The target was the regulatory protein TetR from Actinomycetes.

Target sequence: MPSGVRYSGGMVAESSPRRRTGGRSAVVLTSIRKAVEELIAERGSDAVTIPMVAERAGVNHSSIYRRWGDARTMINDLATYRLDPDRGLPDTGDLHADLTTWAQELISHYSVPVNAALLRGGAAAAGEDESDCLRDRRTEAAGFAARPGSTFTGDQVIDLLVAPIIYRAIFLPWTLPETDARIYVDELCDRST

Starting minibinder: MSLEQRILKQFLKAPTEKEALEVADEFFKENPELESKKGMFKGAIKVIYQNPELMEQVKEYLQ

Co-folded model of the target and the binder:
Amino acid sequence: MPSGVRYSGGMVAESSPRRRTGGRSAVVLTSIRKAVEELIAERGSDAVTIPMVAERAGVNHSSIYRRWGDARTMINDLATYRLDPDRGLPDTGDLHADLTTWAQELISHYSVPVNAALLRGGAAAAGEDESDCLRDRRTEAAGFAARPGSTFTGDQVIDLLVAPIIYRAIFLPWTLPETDARIYVDELCDRST
Amino acid sequence: MSLEQRILKQFLKAPTEKEALEVADEFFKENPELESKKGMFKGAIKVIYQNPELMEQVKEYLQ
Repeated sequence: MPSGVRYSGGMVAESSPRRRTGGRSAVVLTSIRKAVEELIAERGSDAVTIPMVAERAGVNHSSIYRRWGDARTMINDLATYRLDPDRGLPDTGDLHADLTTWAQELISHYSVPVNAALLRGGAAAAGEDESDCLRDRRTEAAGFAARPGSTFTGDQVIDLLVAPIIYRAIFLPWTLPETDARIYVDELCDRST
Repeated sequence: MSLEQRILKQFLKAPTEKEALEVADEFFKENPELESKKGMFKGAIKVIYQNPELMEQVKEYLQ
């Protein structure tokens, strides 16, 4: 089965796939992301085409078409904020450990001042539509909830794990580096049992 | 550096919040597929220009 796109039009990372070792796939996605960023900076996003990205990234353009379908969808997906754009979600077969790793990545990310400022900007701009940042977290949360052994829903992942971290990131940022992700993951897993 | 950070870096070259917001408005007119991110960036600009310590930290990280 080809490497799965988790969802088109706002792609967030999987179910049953996975557990793909991301070594080669992560390198390819990183190359595509870098190529898109360079081309947008050079020419603006309107001028960026899948053949240009494929050439710059050194990848087969059919892989890009299969994953995204067109350049605008690709750009929107790759421009969406991600915790670690060079890696997929943790998927070792140990769901508790994977959630803990993911939550720690979230904490580390929002401990960086520029990322915290973007988070606060997104929160201040909240309107009718779901922000790209919120959409990513909801899709990631749904991905964990769909895994074998899960006893929780995506909404519970948001409410019990993501929301407390975001609260600290916005309102108590000096406390965030000292936050122990395991406490939230334990609460999520215990409450949902 | 992520795409969002690269974009924000360009906006922060402006000398004032007002000018940064104007640069951002023009950027999103020229890049309509990124329109859904406009609110996030304009909010970040306001937060950063209104907090000199945060501006310093952000610029240090981005350079």

Every structure and binding effect described here was predicted by computation rather than measured.

The first mutant carried E33Q, in helix 3 of the binder. Glu33 had hydrogen-bonded to target Ser45, close to the like charge of target Asp46. Predicted binding was essentially unchanged. Gln33 removed that charge and bonded to both the side chain and backbone of Ser45, so the repulsion apparently cost little here. The starting design remained the reference, our best so far.

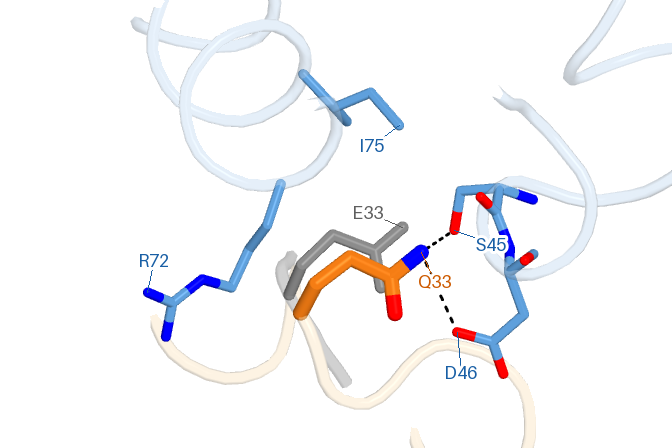
E33Q beside target Ser45, Asp46 and Arg72, with the old side chain gray, the new one orange and target residues blue. Throughout, dashed lines are the polar contacts of just the one model drawn; the description keeps to bonds found in a majority of the models.

Next came L8M, N31R and V58K. Leu8 had touched target Leu118, Asn31 had bonded to target Ser45, and Val58 had rested on target Pro113 and Val114. Predicted binding was far weaker. The mutant could not be placed reliably, leaving no contacts to interpret, though a lysine facing that nonpolar patch was one plausible cause.

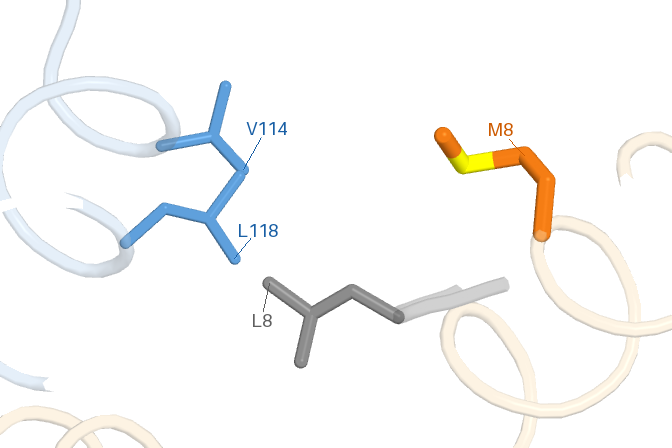
L8M, overlaid on the reference pose, near target Val114 and Leu118.

E33Q then returned with E4L and F27W. Glu4, in helix 1, had touched target Tyr81 and bonded to its backbone, while Phe27, in helix 2, had no consistent partner. This mutant came out ahead in the prediction and became the reference. Leu4 lay against Tyr81, Gln33 now reached target Arg72, and Trp27 found no lasting contact. Leucine may have suited the aromatic ring, but its contribution was not isolated.

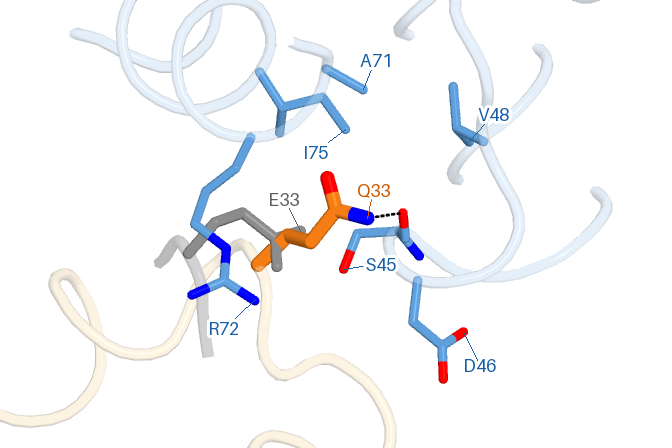
E33Q among target Ser45, Asp46, Arg72 and Ile75.

M1Q was paired with the reversion W27F. Neither Met1 nor Trp27 had engaged the target consistently. The predicted effect was positive, and both substitutions were kept. The backbone of Gln1 bonded to target Arg33, Phe27 met target Ile40, and binder Leu3 gained target Val36 and Leu78. Since Phe27 had lacked that contact originally, the binder had probably settled differently.

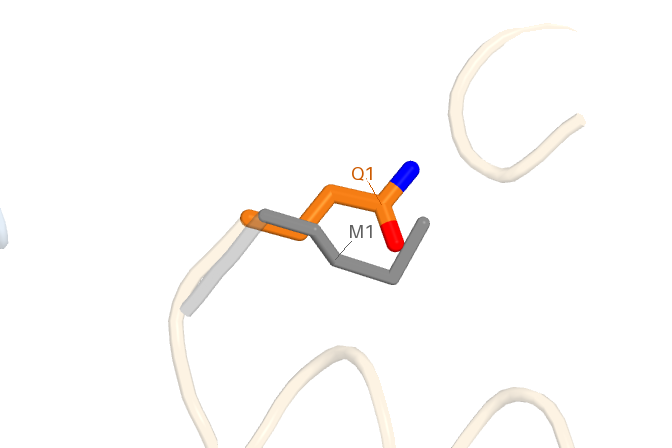
M1Q, with the old binder overlaid on the new pose and no target residue near enough to draw.

Q33E and G39S followed. By now Gln33 bonded to target Asn76 and the Arg72 backbone, while Gly39 only grazed target Gly121 and Ala125. The mutant fell far behind in the prediction. Glu33 lost those bonds and returned to target Ser45, near the negative Asp46, while Ser39 remained peripheral. Repulsion may have contributed, as may the added side chain at position 39.

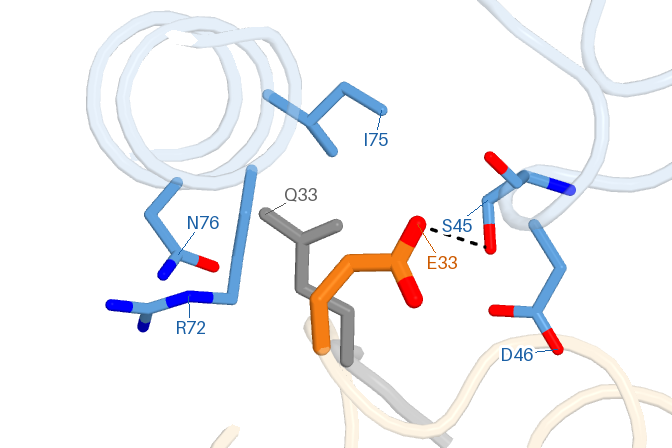
Q33E with target Ser45, Asp46, Arg72 and Asn76.

Q33E was also tried alone, replacing the same hydrogen-bonded glutamine. Predicted binding was weaker, though by less. Glu33 again traded its bonds to target Arg72 and Asn76 for one to Ser45. An amide can donate a hydrogen bond to a backbone carbonyl and a carboxylate cannot, which probably mattered once this position reached Arg72, as it had not in the first mutant.

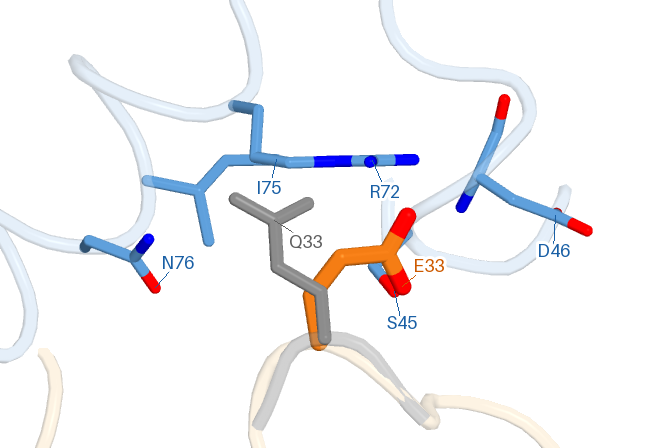
Q33E alone, with target Ser45, Arg72, Ile75 and Asn76.

L54V shortened a helix 4 side chain that had rested on target Pro113. The predicted effect was strongly negative. Val54 merely brushed target Ala117 and Arg120, and some contacts around binder helix 1 disappeared too. Valine probably lacked the reach, and its branching suits helices less well.

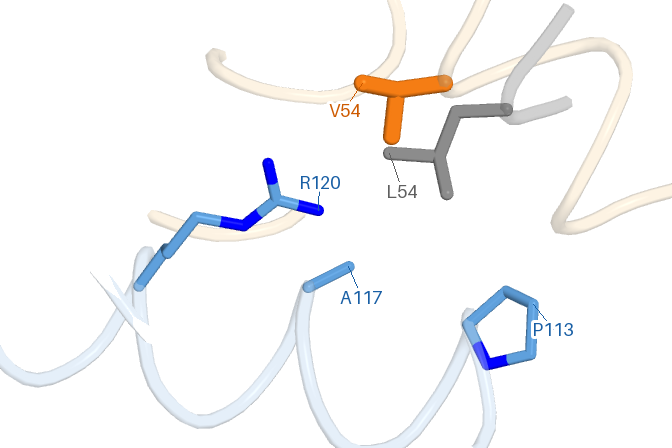
L54V near target Pro113, Ala117 and Arg120.

Farther along that helix, Y61L replaced a ring that had covered target Val112 and Val114. Predicted binding was much weaker. Leu61 touched target Pro113 instead, suggesting that spanning the valines took a broad aromatic surface.

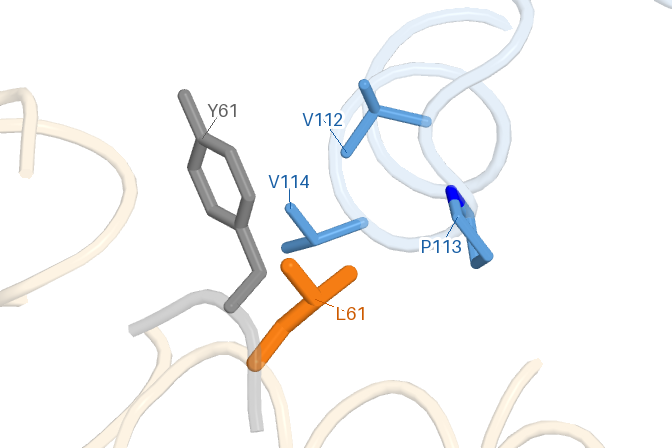
Y61L against target Val112, Pro113 and Val114.

N31S changed a binder loop residue that had bonded to the side chain and backbone of target Ser45. Predicted binding was stronger, making this the reference. Ser31 kept the backbone bond, and binder Glu30 gained a backbone-to-backbone bond with Ser45. The smaller side chain probably let the main chains approach each other.

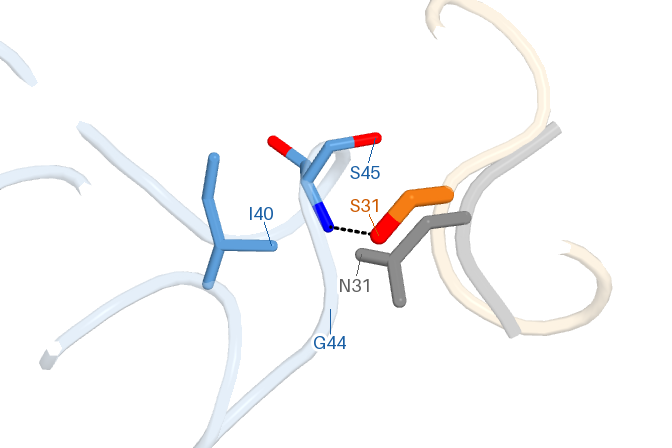
N31S beside target Ile40, Gly44 and Ser45.

Back in helix 1 came L4S and Q5E. Leu4 had leaned on target Ala79 and Tyr81, and Gln5 had bonded to target Asn115. The prediction put this mutant far behind. Ser4 bonded to the backbones of Ala79 and Tyr81, while Glu5 lost Asn115 and scarcely reached target Val114. The new hydrogen bonds apparently could not repay the combined losses.

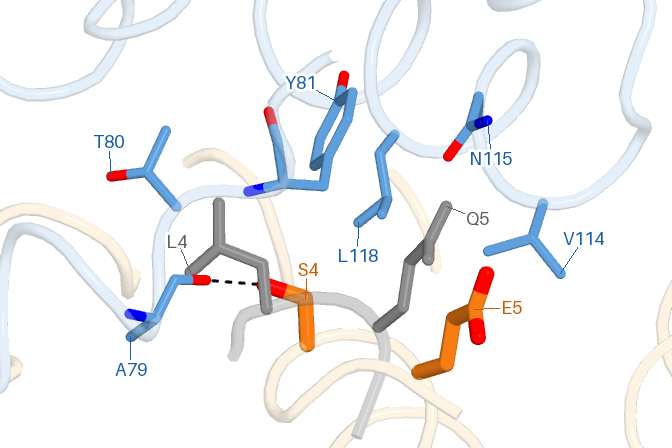
L4S and Q5E with target Ala79, Tyr81, Val114 and Asn115.

L4V was combined with M40P. Leu4 had contacted target Ala79 and Tyr81, and Met40 had nestled among target Tyr81, Leu118 and Gly122. The predicted effect was large and negative. No dependable pose emerged, so contacts offered no explanation. Proline, lacking a backbone amide hydrogen, may have disrupted helix 3.

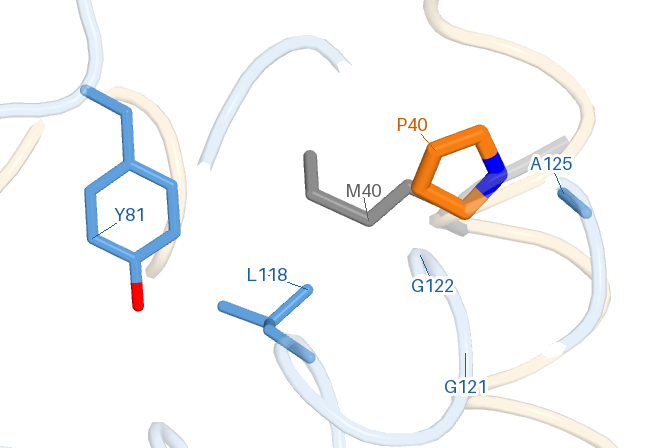
M40P, overlaid on the reference pose, near target Tyr81, Leu118 and Gly122.

M40L altered only that methionine, which had bridged target Tyr81, Leu118 and Gly122. This mutant came out behind in the prediction. Leu40 retained just Leu118, so the site seemed to reward methionine's length and flexibility beyond simple hydrophobicity.

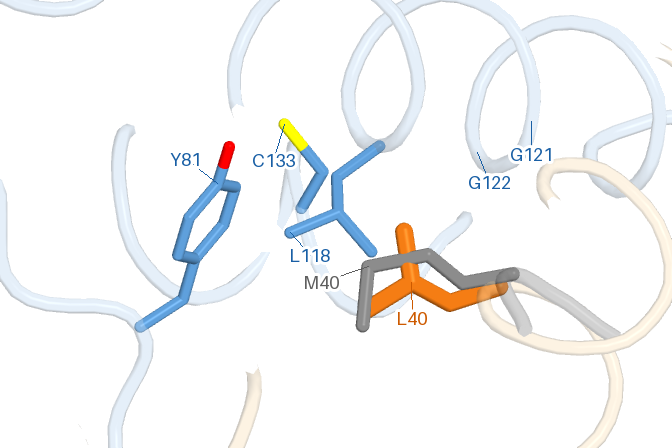
M40L among target Tyr81, Leu118 and Gly122.

Another mutant joined Q5F, R6W and E30H. Gln5 had bonded to target Asn115, Arg6 had lain along target Arg33, Lys34 and Glu37, and Glu30 had paired backbones with target Ser45. Predicted binding weakened sharply. Phe5 met target Val114 and Leu118, Trp6 shifted toward target Ile40 and Ala41, and His30 paired with target Asp46. Binder Leu8 lost Leu118, so the bulky rings may have displaced existing packing.

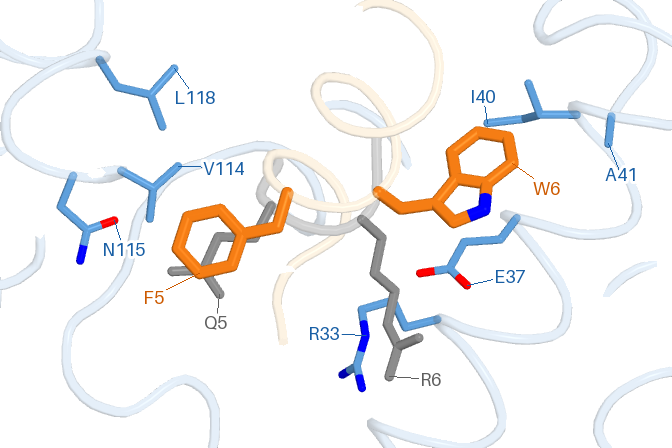
R6W and Q5F with target Glu37, Ile40, Val114 and Leu118.

Then came R6N, S31T and Q33Y. Arg6 had lined target Arg33, Lys34 and Glu37, Ser31 had bonded to target Ser45, and Gln33 to target Arg72 and Asn76. The effect was strongly negative in the prediction. Asn6 held only Glu37, with a hydrogen bond, while Thr31 and Tyr33 touched the target without any. Losing those polar anchors was a likely cost, though no single substitution could be blamed.

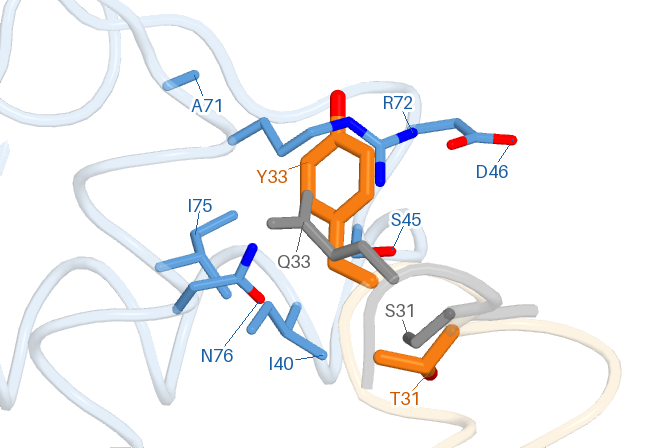
Q33Y and S31T near target Ser45, Arg72, Ile75 and Asn76.

L4K and Y61F changed the leucine on target Ala79 and Tyr81 and the tyrosine on target Val112 and Val114. Predicted binding was far weaker. Phe61 preserved its contacts, whereas Lys4 lost Ala79 and the binder's N-terminal contacts rearranged. That pointed toward the lysine without ruling out the missing hydroxyl.

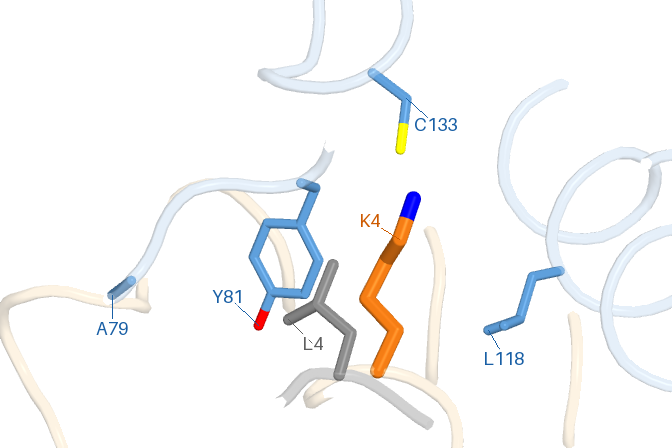
L4K beside target Ala79, Tyr81 and Leu118.

In helix 3, K37I accompanied F41I. Lys37 had formed a salt bridge with target Asp132 and bonded to the backbone of target Ala79, while Phe41 had skimmed target Leu118. The pair landed far behind in the prediction. Both isoleucines made only glancing contact, and the loss of lysine's charged tip seemed the likeliest reason.

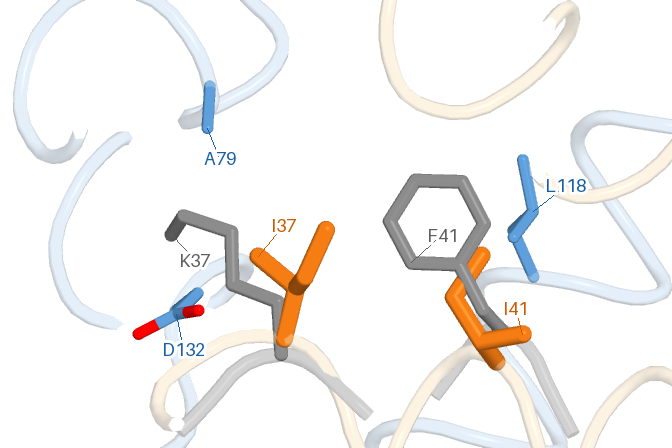
K37I and F41I with target Ala79, Leu118 and Asp132.

S36A, L54Y and Q57D were made together. Ser36 had bonded to target Asp132, and Leu54 and Gln57 had both touched target Pro113. The predicted effect was negative. Ala36 lost its bond, Asp57 stayed on Pro113, and Tyr54 packed against target Pro113 and Ala117, bonding to their backbones. Any gain there was perhaps outweighed by the lost bond or the new charge.

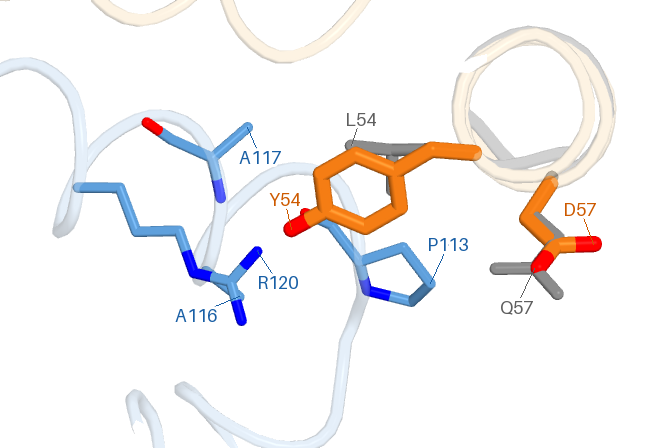
L54Y and Q57D near target Pro113, Ala117 and Arg120.

The best design overall thus carried M1Q, E4L, N31S and E33Q. Its interface was modelled with confidence, and it came out far ahead of the start in the prediction.

Final sequence: QSLLQRILKQFLKAPTEKEALEVADEFFKESPQLESKKGMFKGAIKVIYQNPELMEQVKEYLQ

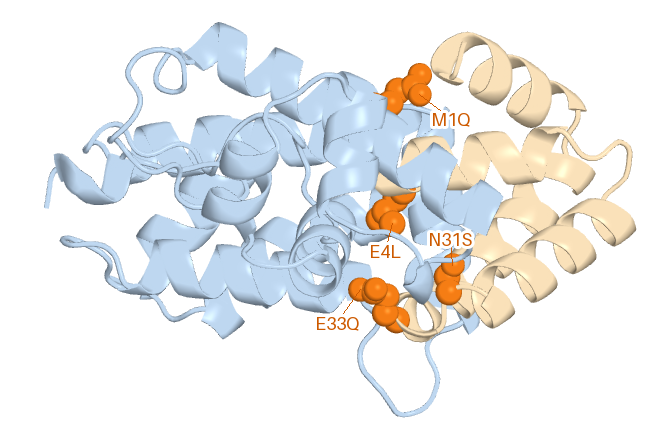
The final complex, with the target pale blue, the binder pale orange and the substituted side chains as orange spheres.

So what did this target want? The predictions favored nonpolar side chains with enough reach: binder Leu3 against target Val36 and Leu78, Leu4 against target Ala79 and Tyr81, and a flexible Met40 between target Tyr81, Leu118 and Gly122. Over the target's Val112 to Val114 stretch, they favored keeping binder Leu54, Val58 and the ring of Tyr61.

Around that packing, they preferred well-placed polar groups: a small Ser31 at the backbone of target Ser45, a neutral Gln33 at target Arg72 and Asn76, and Ser36 and a positive Lys37 at target Asp132. Binder Gln1, Gln5 and Arg6 also contacted the target, though the evidence was cleanest at positions 31, 33, 40, 54 and 61, which were changed singly.

The predictions argued against shortening binder residues 40, 54 or 61, or restoring an acid at 33. More tentatively, they disfavored charge at 4 or 58, bulky rings at 5 and 6, and proline within helix 3.